Mutational analysis of a minibinder against an archaeal universal stress protein

Target, universal stress protein: MNILVPLLSGKEDNPEFIKAITTNGKKIILLQIVDKEFLTKTSTAMGEVMQNQALLTKVKKSIQAKKKKVEEITEWGTTIKKILSIAILQKVDKVFLVKQDNQFFGDILKAMKKEKIPYEIIEVKDEEKKEKGFNFLNKLNK

Starting binder, 64 residues: NNFTLEDQKIVLKILLKAFARLEKDKKLVKEFRKEAKKVEDDPEGLFKLIKKLIKLMKEKFPND

This is the structural model for those sequences.
Amino acid sequence: MNILVPLLSGKEDNPEFIKAITTNGKKIILLQIVDKEFLTKTSTAMGEVMQNQALLTKVKKSIQAKKKKVEEITEWGTTIKKILSIAILQKVDKVFLVKQDNQFFGDILKAMKKEKIPYEIIEVKDEEKKEKGFNFLNKLNK
Amino acid sequence: NNFTLEDQKIVLKILLKAFARLEKDKKLVKEFRKEAKKVEDDPEGLFKLIKKLIKLMKEKFPND
Repeated sequence: MNILVPLLSGKEDNPEFIKAITTNGKKIILLQIVDKEFLTKTSTAMGEVMQNQALLTKVKKSIQAKKKKVEEITEWGTTIKKILSIAILQKVDKVFLVKQDNQFFGDILKAMKKEKIPYEIIEVKDEEKKEKGFNFLNKLNK
Repeated sequence: NNFTLEDQKIVLKILLKAFARLEKDKKLVKEFRKEAKKVEDDPEGLFKLIKKLIKLMKEKFPND
């Protein structure tokens, strides 16, 4: 299966997500998007681009460690448009996403569903792992 | 927030990758890469070039 992994959530280096994409993918395309609509100030843009690049590097290394084919694509534009266009142009079998709880993520899913782009959502834990030491989530109401 | 010289180089490299995918005039891409090397030790020059490239990409690729 050829899969597309847009680097959106910042959590794509999570071990559960890496396991999901390397179990399902023979070839994994990492999509880095420089979203023109989020580049309001040059300094803010630089911080976001740097964080996204650091994430890309970590994810790529983790995929290579699992001996899977990995490619990266860097695109300028609108996130939703670029996910759709790259999924179609690269003829990917499925888009893999880390679950997010925000409107923008919902808009991405709506767009992919409308265009009949297959996708899978992987929920990763934000909470501390439970140990005998009772490490609980930061469980203030969200 | 203080961005280091290396931070600015990383950002510029990424922006140039995105630019190279869209820009059909490869001489223009080469000119930006040449300018990046020319200012590689100049934090103010790098920042100005980053700003210039973002502005150019917003102008040239409004529908992407």

The target site combines a helical face (T42 to Q53), a strand (E72 to W76) and nearby residues including K36, L39, T78, K81 and K82. The binder's first helix runs across target M46, V49 and M50 to the strand, where binder K17 and R21 form salt bridges with E72 and E75. Its third helix and tail meet target T42, M46 and W76. All structures and outcomes are computed predictions, not assay results. Mutations are always in the binder.

F3Y/I54L/D64A is predicted to improve on the starting binder. Y3 keeps the contacts of F3 and adds hydrogen bonds to the backbone of target S43 and G47, as its hydroxyl allows. L54 settles against target L39, T42 and W76, where isoleucine made little contact. A64 gives up a salt bridge to target K82 but keeps its backbone bond to T78. The three are carried forward together as the running best.

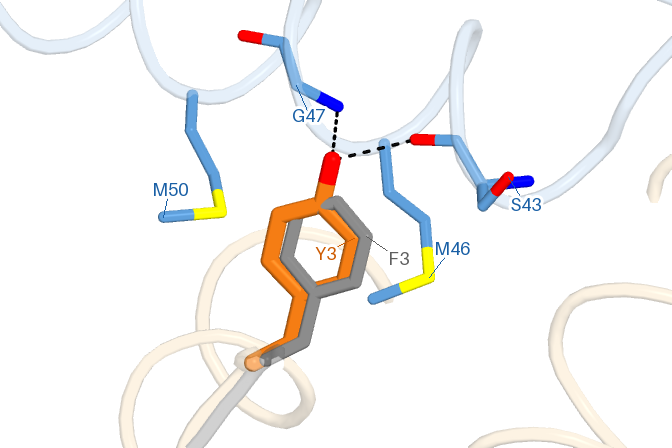
F3Y beside target S43, M46, G47 and M50, with the old side chain gray, the new one orange and target residues blue. Dashes in these pictures mark polar contacts in a single prediction; the text follows the consensus of the predictions, so the two can differ.

Versus the running best, M57L/K58A binds worse in the model. Both third-helix positions still touch target W76, and L57 adds a backbone hydrogen bond to it. The short A58 no longer reaches target L39, which may explain the loss.

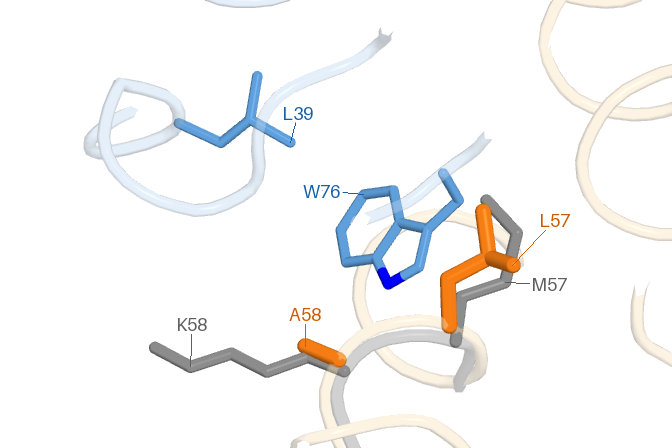
M57L and K58A with target L39 and W76.

Given I14L/R21W, the expected binding is greatly diminished. No reliable complex emerges, so new contacts cannot be read. I14 had rested against target V49 and Q53, and tryptophan cannot reproduce the salt bridge from R21 to target E75.

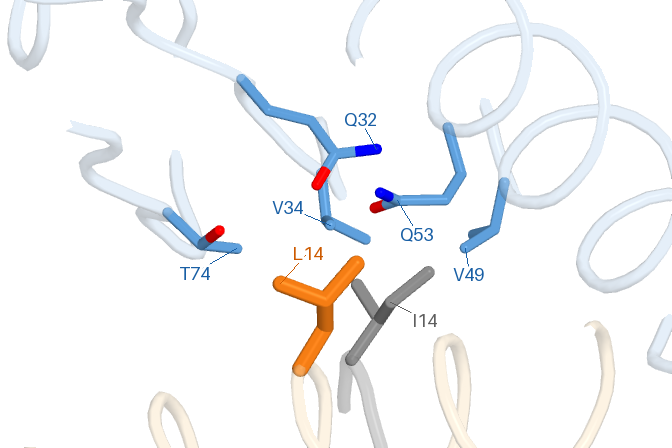
I14L with target Q32, V34, V49, Q53 and T74.

Introduced into this binder, V11W/I14N/L22V is a predicted setback. In the first helix, W11 reaches target V34 and Q53 but leaves M46. N14 trades nonpolar contact with target V49 for hydrogen bonds to Q53 and E72, and V22 falls short of W76. Binder Y3 loses both hydrogen bonds, suggesting that the helix sits differently.

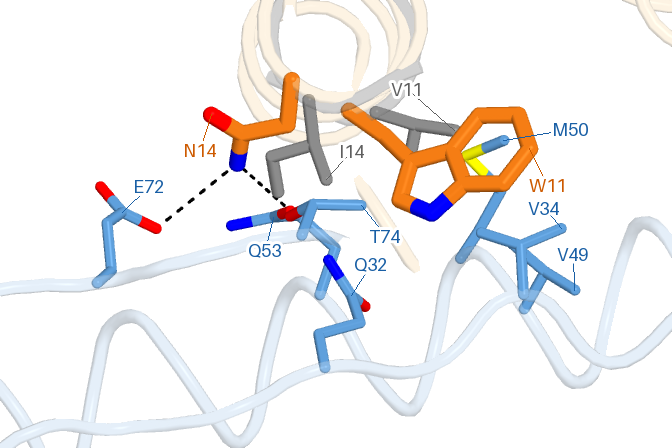
V11W and I14N near target V49, M50, Q53 and E72, with the old binder laid onto the new pose.

Y3Q/M57F/P62I shifts predicted binding very unfavorably, leaving no dependable pose. It removes the ring lying on target M46 and M50, stiffens the side chain facing W76, and replaces a tail proline whose backbone bonded to K36. Any of these could be responsible.

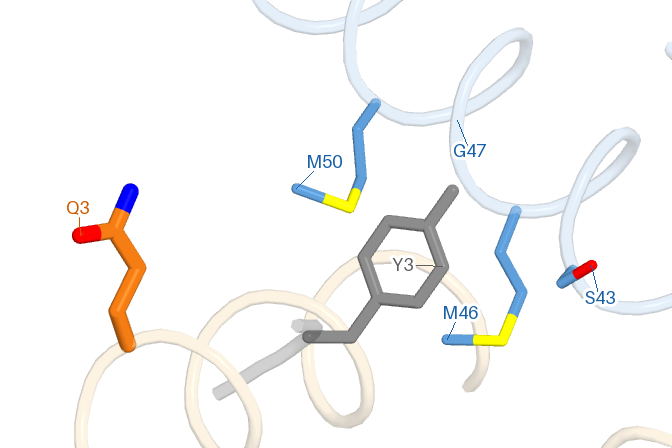
Y3Q near target S43, M46, G47 and M50, with the variant laid onto the earlier design's pose.

The D7L/L54D variant is likely to bind far less avidly than the running best. L7 extends from target M50 to M46 and G47, but binder Y3 and V11 lose M50. D54 keeps target L39 while losing T42 and W76, and a carboxylate is probably costly among these largely nonpolar neighbors.

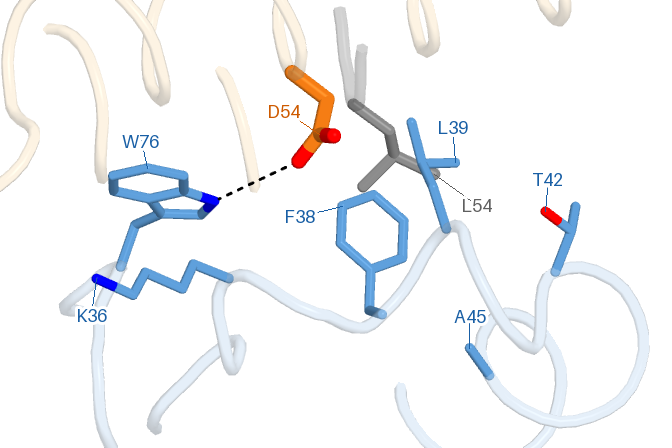
L54D with target K36, L39, T42, A45 and W76.

For V11F/F61L, the computed consequence is a large loss. L61 gains contact and a backbone hydrogen bond with target W76. F11 keeps target M46 and V49, but both it and binder Y3 lose M50. As with tryptophan, a ring at position 11 may be too bulky for this helical face.

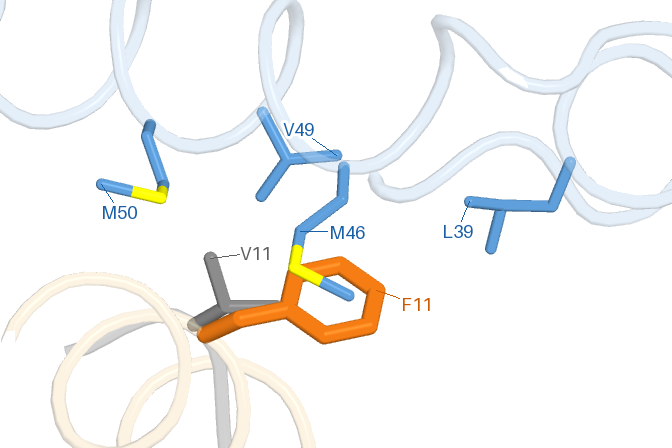
V11F with target L39, M46, V49 and M50.

Versus the running best, I14V/K58H is predicted to bind better. The smaller V14 retains target V49 and Q53. H58 keeps W76, adds K36 and hydrogen bonds to the L39 backbone, plausibly because imidazole offers both a flat face and a donor. Binder I10 also reaches target Q53, while F61 and A64 reach W76. This design becomes the running best.

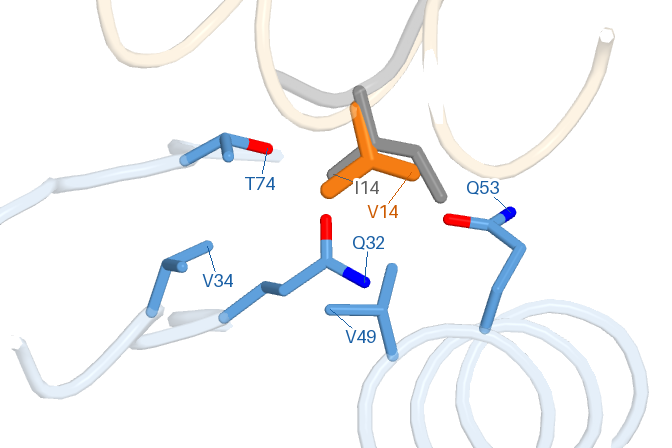
I14V with target Q32, V34, V49, Q53 and T74.

With A18R/H58Y, the model expects sharply diminished binding and finds no trustworthy arrangement. A18 sat against target E75 and W76, perhaps leaving too little room for arginine. Tyrosine may also be unable to copy the histidine's bond to target L39.

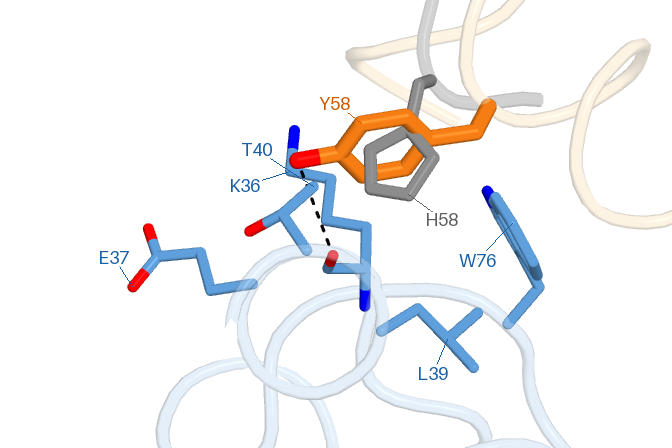
H58Y with target K36, E37, L39, T40 and W76.

Y3H/M57Q/H58F is a setback for predicted binding. H3 has no stable hold on the target, while Q57 still touches W76. F58 lies against target K36, T40 and W76 but cannot donate the hydrogen bond to L39. The binder's tail also loosens, with A64 losing its bond to target T78.

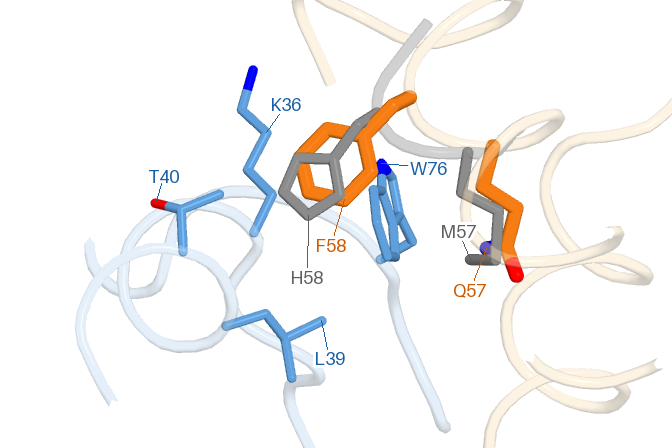
H58F and M57Q with target K36, L39, T40 and W76.

Placed in the running best, Y3R/R21M/N63G moves modelled binding far in the unfavorable direction. R3 makes no lasting contact, the neutral M21 forfeits the salt bridge to target E75, and G63 loses the backbone bond to target K81. Three anchors weaken at once, so their costs cannot be separated.

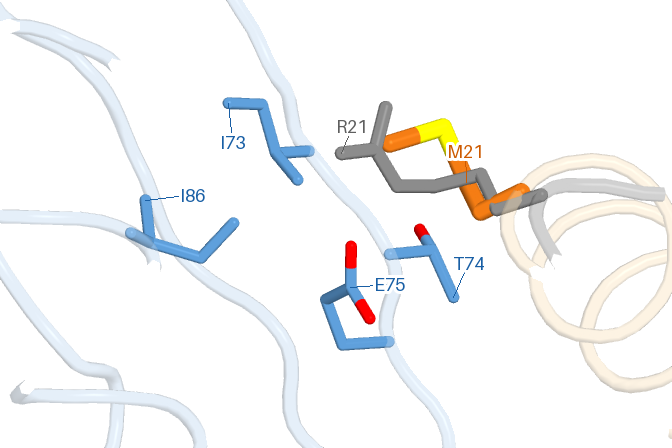
R21M with target I73, T74, E75 and I86.

The V14L/L15Q/A18G variant is expected to bind much less avidly, and its pose is unresolved. Glycine removes the methyl group facing target W76 and may destabilize the first helix, while L15 had only grazed target V34. Leucine at 14 again accompanies a large loss, though never alone.

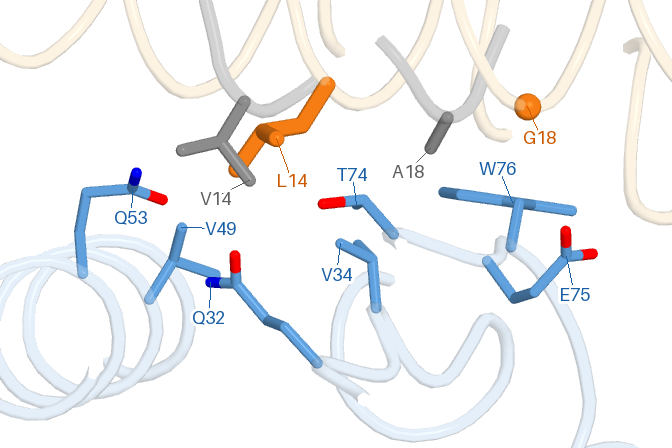
V14L and A18G with target V49, Q53, T74, E75 and W76.

For D7E/L22E, the predicted consequence is a gain. E7 touches target M50 as aspartate did. E22 keeps contact with target W76 and adds a salt bridge to K82, which may outweigh the nearby like charge of E75. Binder F61 also gains a backbone bond to W76. Both mutations join the running best.

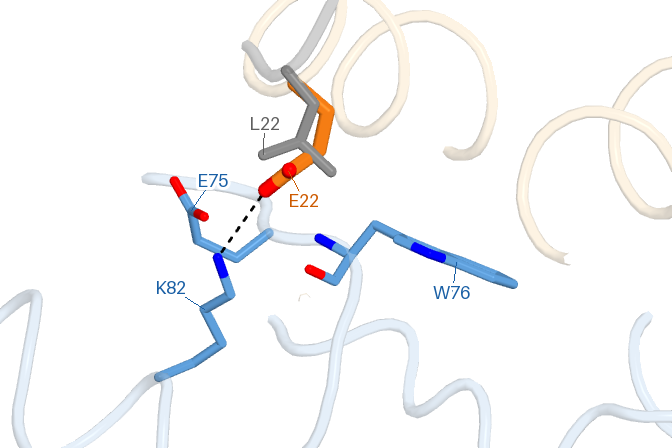
L22E with target E75, W76 and K82.

K13S/D41N/F47Y binds about as well as the running best in the model and is not kept. Binder positions 13 and 41 make no consistent target contact before or after, and Y47 rests on target T42 as phenylalanine did. Binder Y3 loses its bond to target S43 without evident cost.

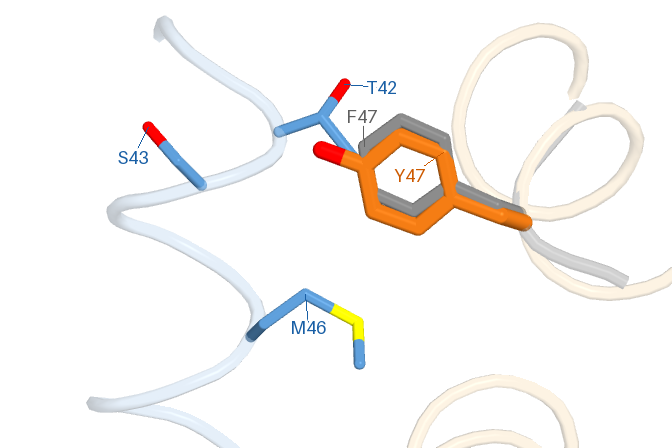
F47Y with target T42, S43 and M46.

Given K17R/R21F, the model expects greatly diminished binding. R17 hydrogen bonds to target Q32, Q53 and T74, and F21 lies against I73, E75 and I86. However, the salt bridges to target E72 and E75 both disappear, suggesting that charge pairing matters more here than added contact.

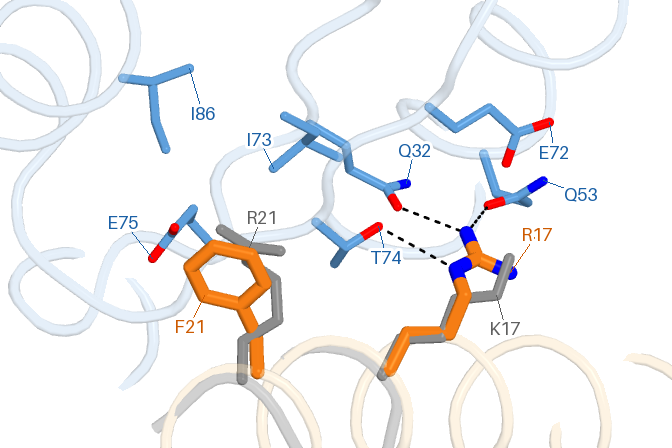
K17R and R21F with target Q32, Q53, E72, T74, E75 and I86.

K17H/M57F/A64I is a major predicted setback, with no credible pose. Histidine is shorter than lysine and mostly neutral, so it probably cannot sustain the salt bridge to target E72. F57 and I64 may also crowd target W76, which both original residues touched.

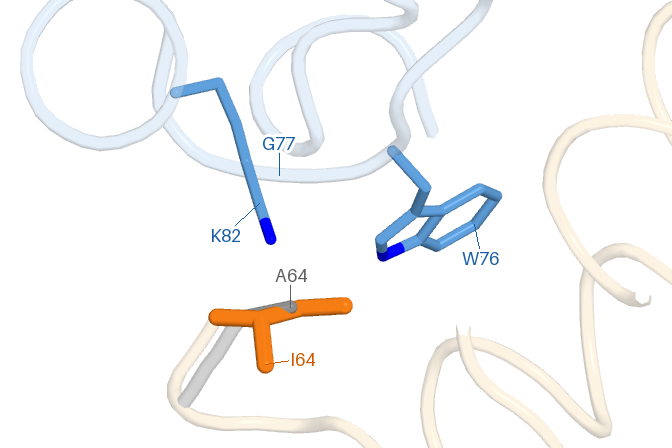
A64I with target W76, G77 and K82.

E7D/A18L/F47R shifts computed binding strongly for the worse. D7 still touches target M50, but R47 loses T42. L18 spreads from target W76 to V34, T74 and E75, while binder K17 loses its salt bridge to E72. The larger residue at 18 may displace the helix from the strand.

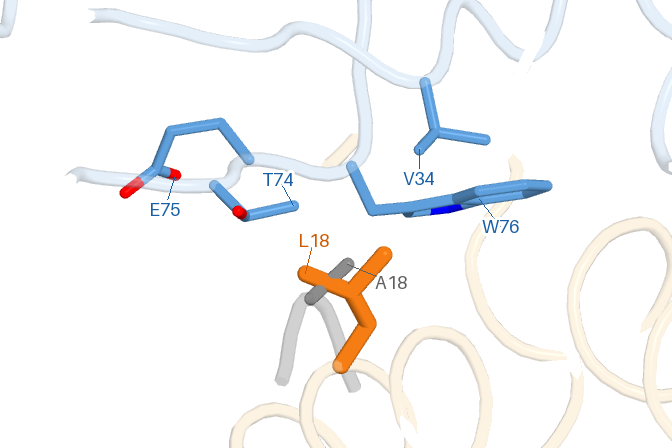
A18L with target V34, T74, E75 and W76.

The D41N/F47Y variant is likely to bind about as well as the running best, which stands. N41 stays clear of the target and Y47 keeps target T42, so the added hydroxyl appears tolerated but unproductive.

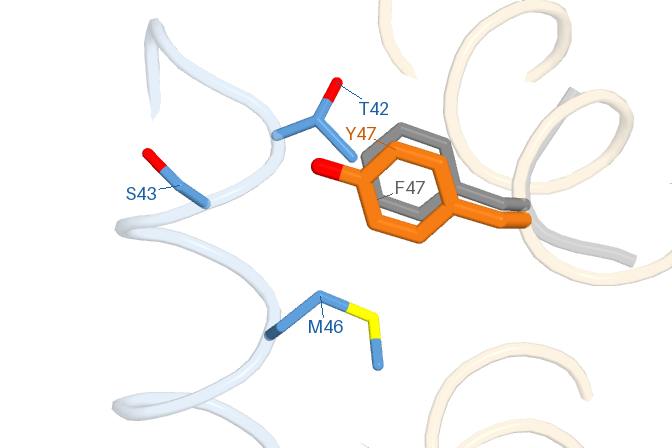
F47Y beside target T42, S43 and M46.

For I10T/F47Y, the prediction is no appreciable difference, and neither mutation is kept. T10 touches target Q53 as isoleucine did, suggesting that this contact need not be hydrophobic. Y47 again meets target T42, and binder Y3 loses its bond to S43.

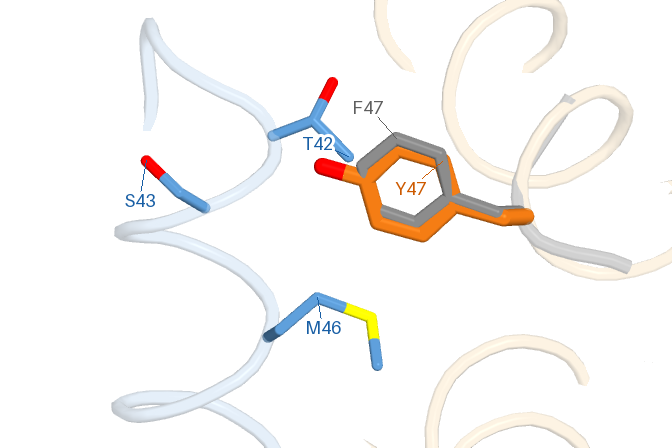
F47Y shown with target T42, S43 and M46.

The best design overall carries F3Y/D7E/I14V/L22E/I54L/K58H/D64A. It is predicted to bind far better than the start, with a confidently modelled interface.

Final binder: NNYTLEEQKIVLKVLLKAFAREEKDKKLVKEFRKEAKKVEDDPEGLFKLIKKLLKLMHEKFPNA

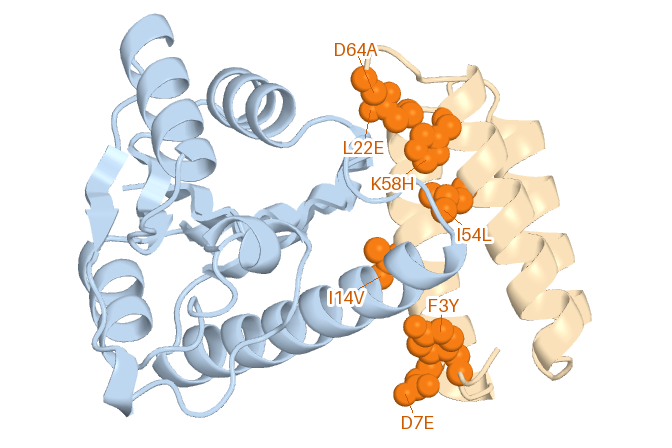
The final complex, with the target pale blue, the binder pale orange and side chains that differ from the start as orange spheres.

Because mutations come in groups, preferences at single positions are inferences. On the target's helical face, the predictions favor a binder with tyrosine at 3, covering M46 and M50 and bonding to the backbone, and compact valines at 11 and 14 against V49. Binder I50 adds nonpolar contact with M46, and either phenylalanine or tyrosine at 47 suits T42. Along the target strand, they favor K17 paired with E72, R21 paired with E75, a small alanine at 18, and glutamate at 22 reaching K82. Around target W76, they favor binder L54, M57 and F61, histidine at 58 bonding to the L39 backbone, and a tail whose backbone meets K36, T78 and K81. Binder positions 10, 13 and 41 tolerate the changes tried.

The predictions disfavor designs with aromatic rings at 11 or 57, leucine at 14, other sizes at 18, or charge at 47 or 54, as well as those that replace Y3, K17 or R21. Extra contacts generally do not rescue predicted binding when the salt bridges or the close fit on target M46 and M50 are lost.